The target is a DUF6883 domain-containing protein from Phenylobacterium sp.

Target sequence: MRLPKGELAIVDDRKVIDYLLSSTHPIGRHKAQVFKSALGLTAEGAFFFKDELRRAAIEGEAEITGQDAYGVRFRIDFQLTLNSKTAVIRSAWLSPATDQPPVFLTAFVV

Starting antibody Fv, numbered sequentially along each chain: VH: EVQLVESGGGLVQPGGSLRLSCAASGFTFDVYYMHWVRQAPGKGLEWVASIIQGNGRISYADSVKGRFTISADTSKNTAYLQMNSLRAEDTAVYYCARFGYRAGGDSTSSGAFAYWGQGTLVTVSS VL: DIQMTQSPSSLSASVGDRVTITCRASQSISDYLAWYQQKPGKAPKLLIYSASTLQSGVPSRFSGSRSGTDFTLTISSLQPEDFATYYCQQSQRYPTWTFGQGTKVEIK

Structure prediction before any mutation:
């Protein structure tokens, strides 16, 4: 299925720059190392990665992974190519119960 | 130091062709959107075309679709704009610009044109 | 497509004045808005990105703000070098990027 209101999806810069692609974040640096080794993706590519996440929110096949009072959680797996390297990215999203745009939670290389 | 240098502008008759080049230095070409933005004499800025080399995505403004082709050559760190079937309304200064995140301190993660060339003039006139 | 309506089209002000330029988006663009300064014969220069974040090297007299779909560029104390044309630009909807029409700031 499609992520509800996916064209309005919110991707917080801090999650991408300061966590997922940050080589210095106490916890996120381990994900950043995998993005770098699998794709050569670093903080320099933050806008590219945000744009690919927004594209996945619009075009990707969403699967429900949970539901609670805050809303419905979705998973979207998509292929990301950077130069000659390709990886499958698993992204997690929250569609809030308040009928607001979905919010990006996290992503990692599978 | 990031630098963008356009070349290839000139005078051309309606229906003619021209190829613009944007030579880039000081950054990795693959994760930045490279754009052509034009400005007709006395007019505002108009986005024309974009390419991101890392995944080959390309887009065009409606006013140039089917007539202009954007491309890039990472071995030369250069973006190109092939302009065919030129019209008088294509007369403008053509800028190349880098769109994307800057590594190493300053952030433009929101997607902004932080770096521009000085432009090259294209005049389409009989 | 997202339309950016910029106002005023021109204004005259004296050195030291507070200047405000407004840009309205036709639909929500979140904080995906940038402001540029362009002087005659020169390429545009980035001032503000993410609606309110000042680009490195830009004087602190420049600021940006957002209220819904209305965006504002403010120059707190106009200087002689601020005589230029200013453009807003949205980047919410890839692959198209839309500029406002421009605001020419003239020194009285």
């Amino acid at each position: 299925m499609r992520l509800p209101k996916g064209e309005l999806a919110i991707v917080d810069d801090r999650k991408v720059i300061d966590y997922l692609l940050s080589s210095t974040h106490p916890i996120g640096r381990h994900k950043a190392q995998v993005f770098k080794s699998a794709l050569g993706l670093t903080a320099e590519g933050a806008f590219f990665f945000k744009d690919e996440l927004r594209r996945a929110a619009i075009e990707g096949e969403a699967e429900i992974t949970g539901q609670d009072a805050y809303g419905v959680r979705f998973r979207i797996d998509f292929q990301l190519t950077l130069n000659s390297k390709t990886a499958v990215i698993r992204s997690a999203w929250l569609s809030p119960a308040t009928d607001q745009p979905p919010v990006f939670l996290t992503a990692f290389v599978v | 130091e990031v630098q963008l240098v356009e070349s290839g502008g000139g005078l051309v008759q309606p229906g003619g062709s021209l190829r613009l080049s944007c030579a880039a230095s000081g950054f990795t070409f693959d994760v930045y959107y490279m754009h052509w933005v034009r400005q007709a004499p006395g007019k505002g800025l108009e986005w024309v075309a974009s390419i991101i080399q890392g995944n080959g995505r390309i887009s065009y403004a409606d006013s140039v679709k089917g007539r202009f082709t954007i491309s890039a050559d990472t071995s030369k760190n250069t973006a190109y704009l092939q302009m065919n079937s030129l019209r008088a309304e294509d007369t403008a200064v053509y800028y190349c610009a880098r769109f994307g995140y800057r590594a190493g301190g300053d952030s433009t993660s929101s997607g902004a044109f932080a770096y521009w060339g000085q432009g090259t003039l294209v005049t389409v006139s009989s | 497509d997202i339309q950016m309506t910029q106002s005023p089209s021109s204004l005259s002000a004296s050195v030291g004045d507070r200047v405000t330029i407004t840009c309205r988006a036709s639909q929500s663009i979140s904080d995906y808005l940038a402001w540029y300064q362009q002087k005659p014969g020169k390429a545009p220069k980035l001032l503000i990105y993410s609606a309110s974040t000042l680009q490195s090297g830009v004087p602190s007299r420049f600021s940006g703000s957002r209220s819904g779909t209305d965006f504002t560029l403010t120059i707190s104390s106009l200087q002689p070098e601020d005589f230029a044309t200013y453009y807003c630009q949205q980047s919410q909807r890839y692959p198209t990027w839309t500029f406002g029409q421009g605001t020419k700031v003239e020194i009285k």

All structures and binding outcomes described here are computed predictions, not measurements.

In round 1, heavy D30->T is predicted to leave binding about the same. Threonine keeps this CDR-H1 position's hydrogen bond to N83, in a target loop, but loses the packing against it, and heavy G54 loses its backbone hydrogen bond to N83. Those contacts appear dispensable. The starting design remains the parent sequence, the running best that changes only when a variant improves on it.

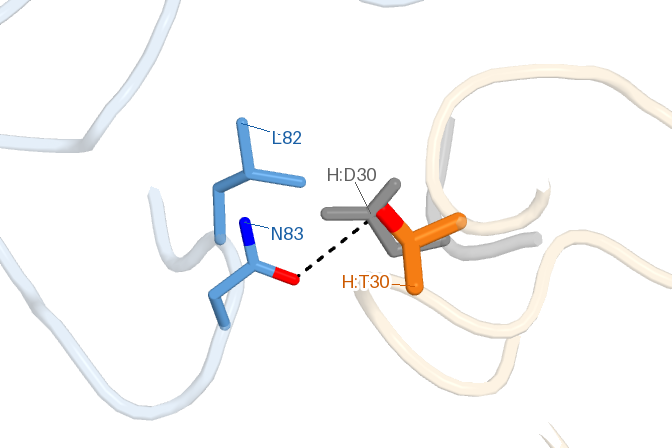
Heavy D30->T beside target L82 and N83, with the old side chain gray, the new one orange and target residues blue. Here and below, any dashes link polar atoms that lie close in one sampled model; a bond that most other predictions lack is treated as absent in the text.

Round 2 pairs heavy Y33->D with heavy G54->E and is predicted to weaken binding greatly. In the parent sequence, heavy Y33 rests against target F47 and hydrogen-bonds to target D51. The variant cannot be placed reliably. Removing the ring and putting an acid near D51 is a plausible cause, though the glutamate may contribute.

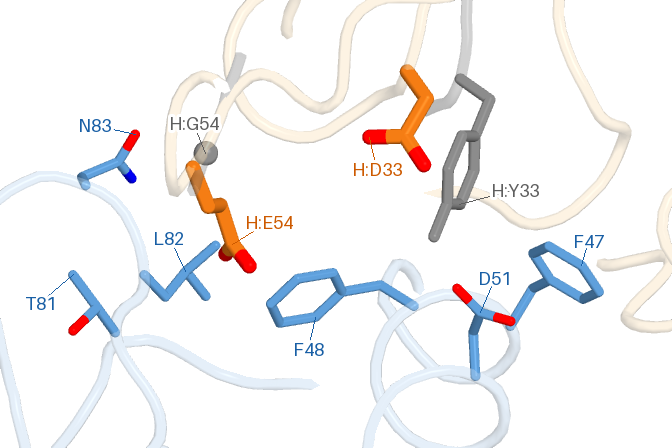
Heavy Y33->D and G54->E laid onto the earlier pose, with target F47, D51 and N83.

Round 3, heavy G54->N with heavy Y101->V, makes little difference to predicted binding. The asparagine replaces glycine's backbone pairing with target N83 by another hydrogen bond to it, and touches target L82. In CDR-H3, valine only grazes target E44, whereas tyrosine lies against target I17, A43, E44 and A46. Elsewhere, heavy T108 and light W97 gain contact with target E44 and F47, perhaps offsetting the lost heavy T28 bond to E44 and heavy N55 contact with target F48. Neither substitution is kept.

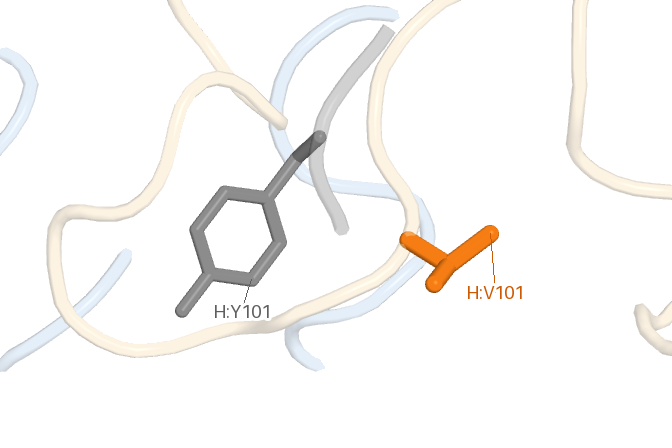
Heavy Y101->V, with the old binder laid onto the new pose.

Round 4 combines heavy D30->L, Y32->R and Y33->Q, which together are predicted to weaken binding. The original residues hydrogen-bond to target N83, E44 and D51, respectively. With no dependable model of the variant, the loss of both CDR-H1 rings is only a suspected cause.

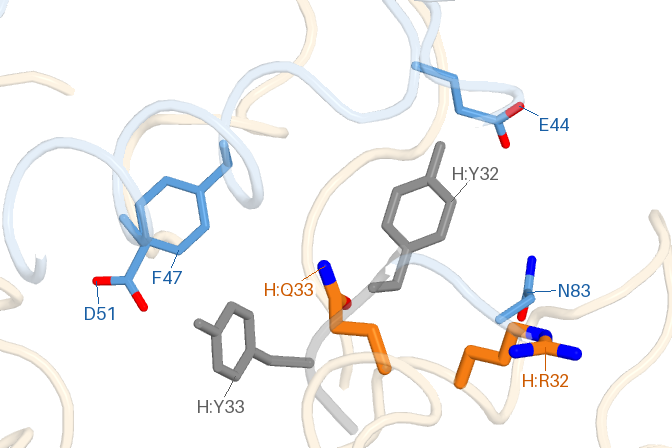
Heavy Y32->R and Y33->Q laid onto the earlier pose, with target E44, F47, D51 and N83.

Light Y32->L, in round 5, is predicted to weaken binding. This CDR-L1 tyrosine lies against R54 on a target helix. Leucine's placement is uncertain, but it probably offers this charged surface neither a flat ring nor a polar group.

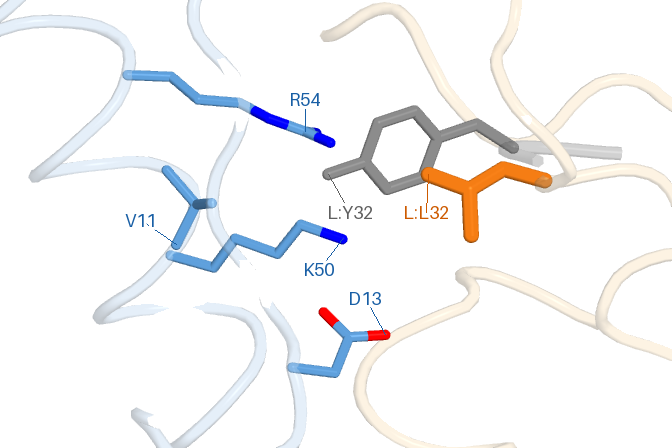
Light Y32->L near target D13, K50 and R54.

Round 6 brings heavy Y101->R and G111->M, and the prediction is weaker binding. The tyrosine's broad contact around target E44 is given up, and a long side chain replaces a glycine that just reaches target F47. Crowding is possible, but the new arrangement is unresolved.

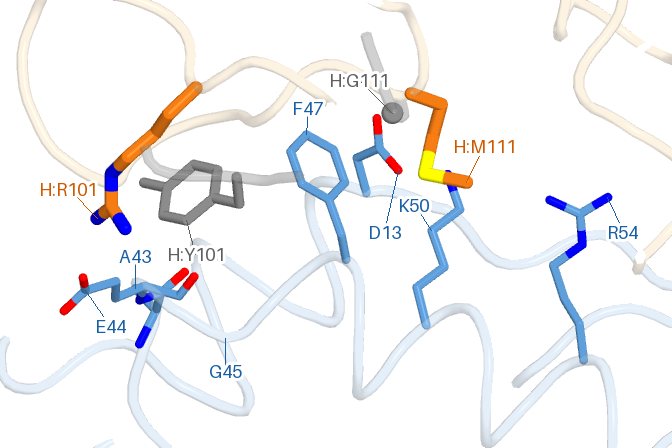
Heavy Y101->R and G111->M near target A43, E44 and F47.

In round 7, heavy D30->Y with heavy R57->Y leaves predicted binding essentially level. Heavy Y30 lies against target L82 and N83 without aspartate's hydrogen bond. In CDR-H2, heavy R57 forms a salt bridge with target E52 but sits near the positive target R55; tyrosine touches and hydrogen-bonds to both. Losing an attraction and a repulsion together may even out, and the parent sequence stays.

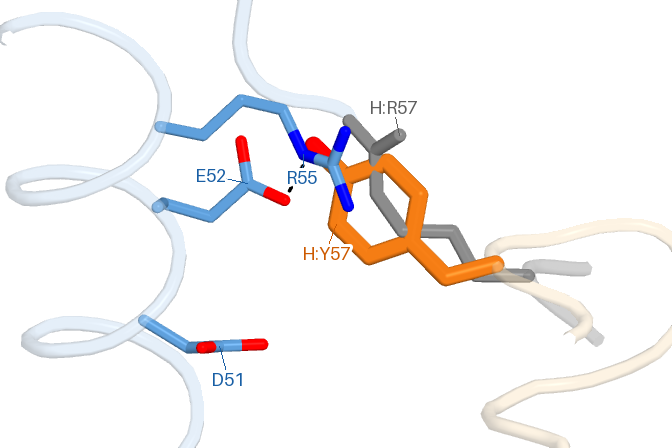
Heavy R57->Y with target D51, E52 and R55.

Round 8, heavy D30->G, has no appreciable effect on predicted binding and is not kept. Glycine only brushes target L82, and the hydrogen bonds from heavy D30 and G54 to target N83 disappear. As in round 1, N83 seems to contribute little.

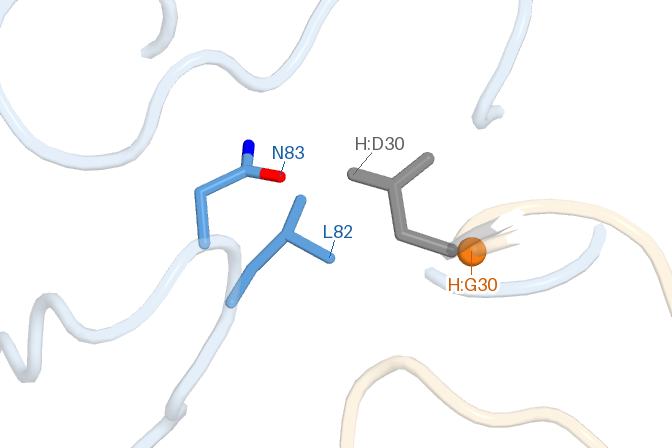
Heavy D30->G beside target L82 and N83.

Heavy Y32->W, in round 9, is predicted to weaken binding. Tyrosine both touches and hydrogen-bonds to target E44. The variant has no trustworthy pose, but aromatic character alone seems insufficient: tryptophan is larger and lacks the hydroxyl that suits a carboxylate.

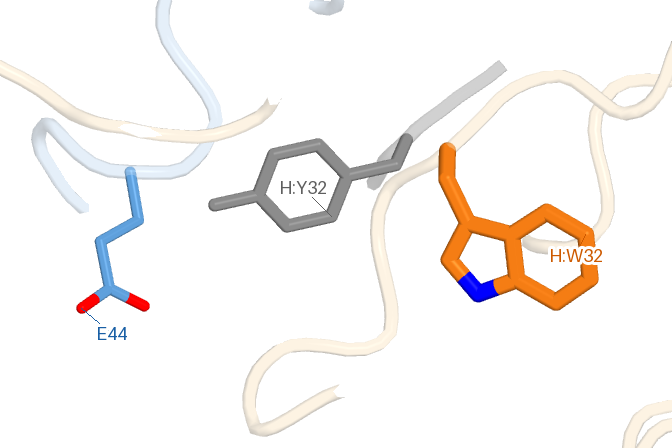
Heavy Y32->W beside target E44.

Round 10 takes heavy Y101->R alone, which is predicted to weaken binding. Although target E44 is acidic, no reliable model shows arginine pairing with it. Since valine is tolerated in round 3, arginine's length or charge near the nonpolar target I17, A43 and A46 is a likelier problem than the lost tyrosine packing.

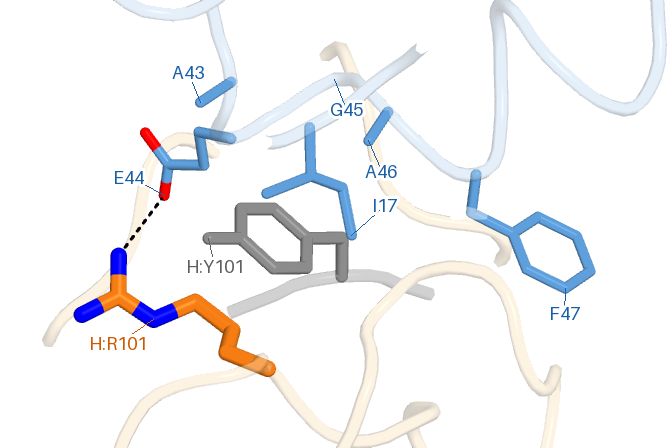
Heavy Y101->R among target I17, A43, E44 and A46.

In round 11, heavy A103->Y gives weaker predicted binding. This CDR-H3 alanine has no consistent target contact and the variant's position is unclear, so the contacts do not explain the result.

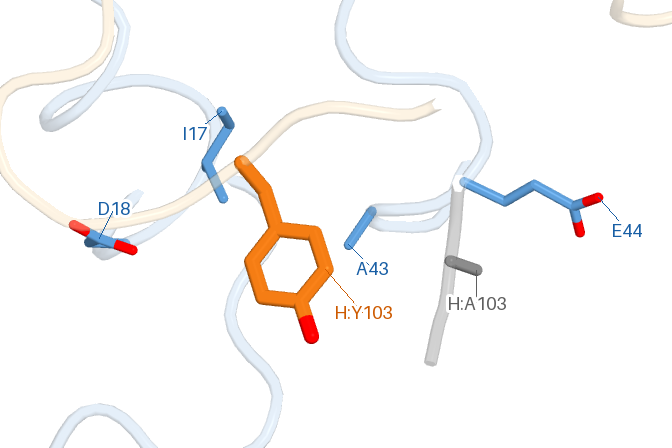
Heavy A103->Y laid onto the earlier pose, with target I17, D18, A43 and E44.

Round 12, heavy Y33->H, is predicted to weaken binding. Its new contacts cannot be assigned, but the shorter histidine may fail to reach both target F47 and D51 as tyrosine does. This fits the losses in rounds 2 and 4, which also remove that tyrosine.

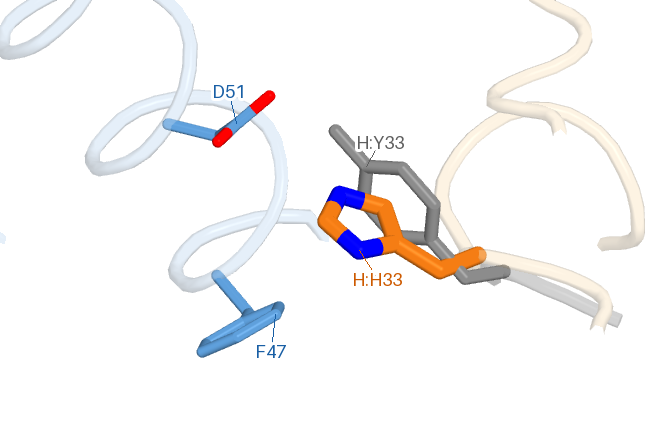
Heavy Y33->H with target F47 and D51.

Round 13 joins heavy Y32->K, S110->Q and G111->V, and predicted binding weakens sharply. The tyrosine bonded to target E44 is removed, while two small CDR-H3 residues that skim target F47 become bulkier. Either change could be costly, and no credible pose distinguishes them.

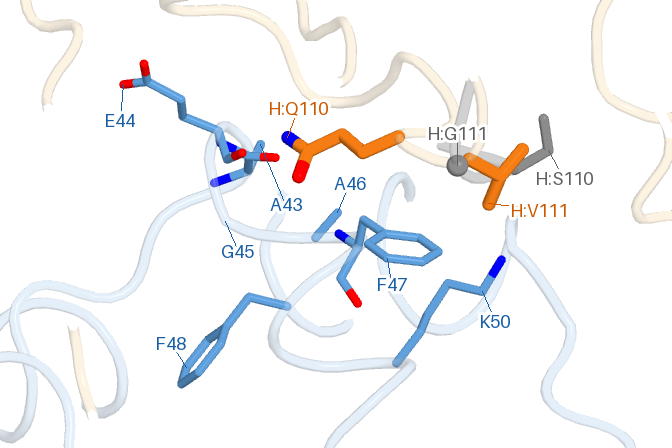
Heavy S110->Q and G111->V laid onto the earlier pose, with target E44, F47 and K50.

Round 14 joins heavy D30->T, F99->H and Y101->H, and is predicted to strengthen binding. Heavy T30 keeps the hydrogen bond to target N83, heavy H99 meets target F47 as phenylalanine does, and heavy H101 retains only a glancing contact with target E44. Heavy N55 and S109 gain packing against target T81 and K50, respectively. Because D30->T alone is neutral, the smaller histidine rings may let the binder settle better, though neither is tested separately. All three enter the parent sequence.

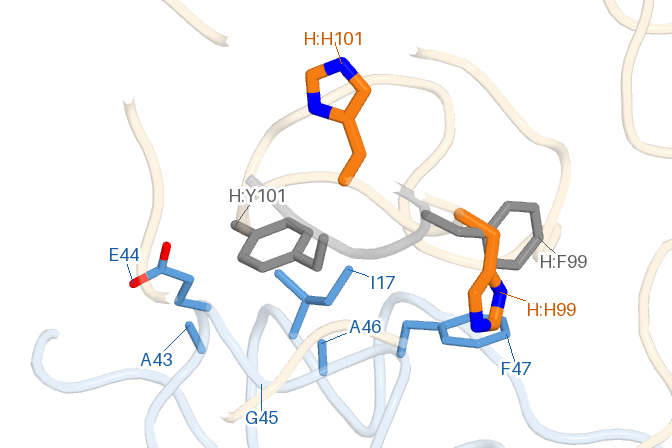
Heavy F99->H and Y101->H near target I17, E44 and F47.

In round 15, heavy T28->S with light S91->E is predicted to strengthen binding. Serine gives up threonine's hydrogen bonds to target E44 and hardly reaches it, while heavy T30 loses its bond to target N83. Light position 91, in CDR-L3, has no lasting target contact before or after. The contacts leave the gain unexplained; both substitutions are carried forward.

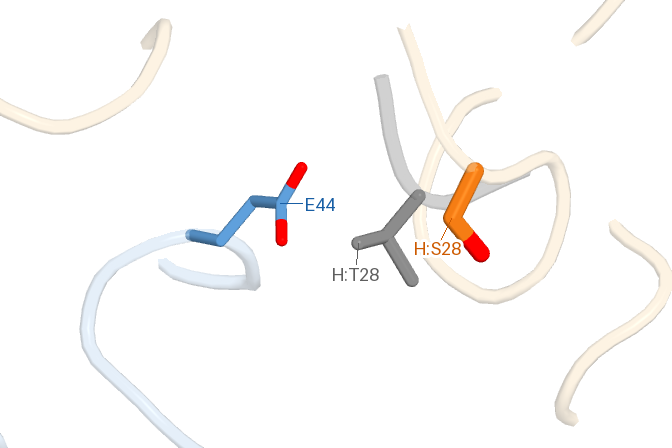
Heavy T28->S beside target E44.

Light Y32->K, in round 16, yields stronger predicted binding and joins the parent sequence. Packing against target R54 gives way to a salt bridge with target D13, despite the positive target K50 nearby. Leucine cannot form that pair, which may explain the contrast with round 5, although the parent sequence differs. Light Q92 now lies against target R54 and heavy R57 against target E52, while heavy N55 moves its hydrogen bond from E52 to the backbone of target T81.

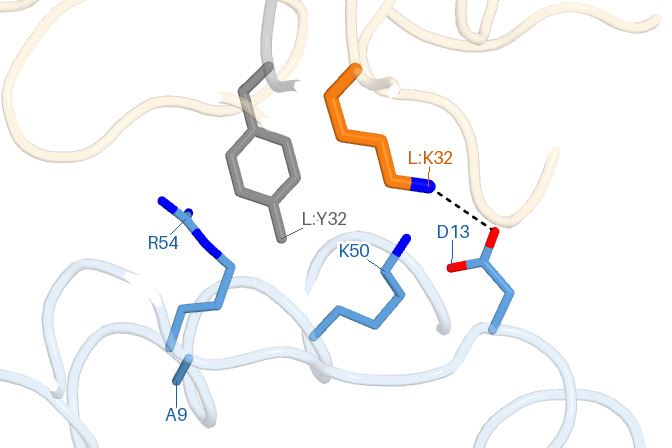
Light Y32->K near target D13, K50 and R54.

Round 17, heavy S110->D, is predicted to weaken binding and is not kept. Serine only skims target F47, whereas aspartate forms salt bridges with target K50 and R54 but approaches the acidic target D13. Heavy S109 loses its backbone hydrogen bond to K50, light Q92 trades packing against R54 for a hydrogen bond, and light K32 ends up near R54's positive charge. Repulsion and rearrangement probably outweigh the new bridges.

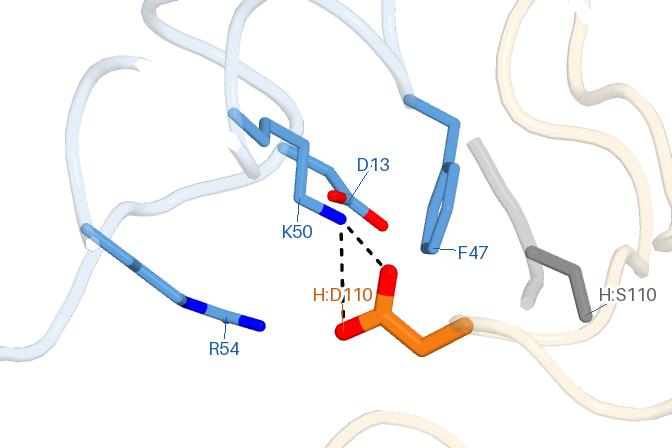
Heavy S110->D among target D13, F47, K50 and R54.

The best design comes from round 16 and carries heavy T28->S, D30->T, F99->H and Y101->H with light Y32->K and S91->E. It is predicted to bind far more strongly than the starting design, with moderate confidence in the modelled interface.

Final sequence: VH: EVQLVESGGGLVQPGGSLRLSCAASGFSFTVYYMHWVRQAPGKGLEWVASIIQGNGRISYADSVKGRFTISADTSKNTAYLQMNSLRAEDTAVYYCARHGHRAGGDSTSSGAFAYWGQGTLVTVSS VL: DIQMTQSPSSLSASVGDRVTITCRASQSISDKLAWYQQKPGKAPKLLIYSASTLQSGVPSRFSGSRSGTDFTLTISSLQPEDFATYYCQQEQRYPTWTFGQGTKVEIK

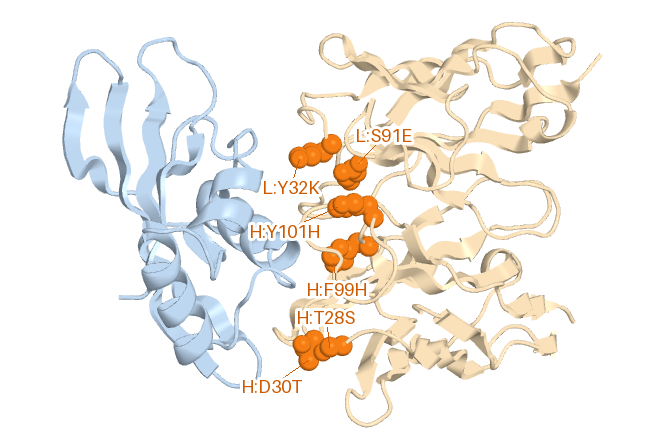
The final complex, with the target pale blue, the binder pale orange and side chains that differ from the start as orange spheres.

The predictions favor rings around target F47, supplied by heavy Y33, heavy H99 and light W97, and tyrosines at heavy 32 and 33 to hydrogen-bond with target E44 and D51. Every variant that replaces either tyrosine fares worse. Heavy V31 covers target G45 and L82, heavy I52 and N55 cover target F48, light R93 pairs with target D51, and light Y94 meets target R55, I58 and E59, though none of these five is varied. At light 32 the predictions favor a lysine that reaches target D13, and at heavy 99 and 101 compact histidines, tested only together.

Heavy 30, facing target N83, accepts side chains of very different sizes. The predictions argue against arginine at heavy 101, tyrosine at heavy 103 and aspartate at heavy 110, and less certainly against bulk at heavy 111. Around target D13, K50 and R54, opposite charges lie close together, so any added charge needs weighing against the neighbors it repels as well as those it attracts.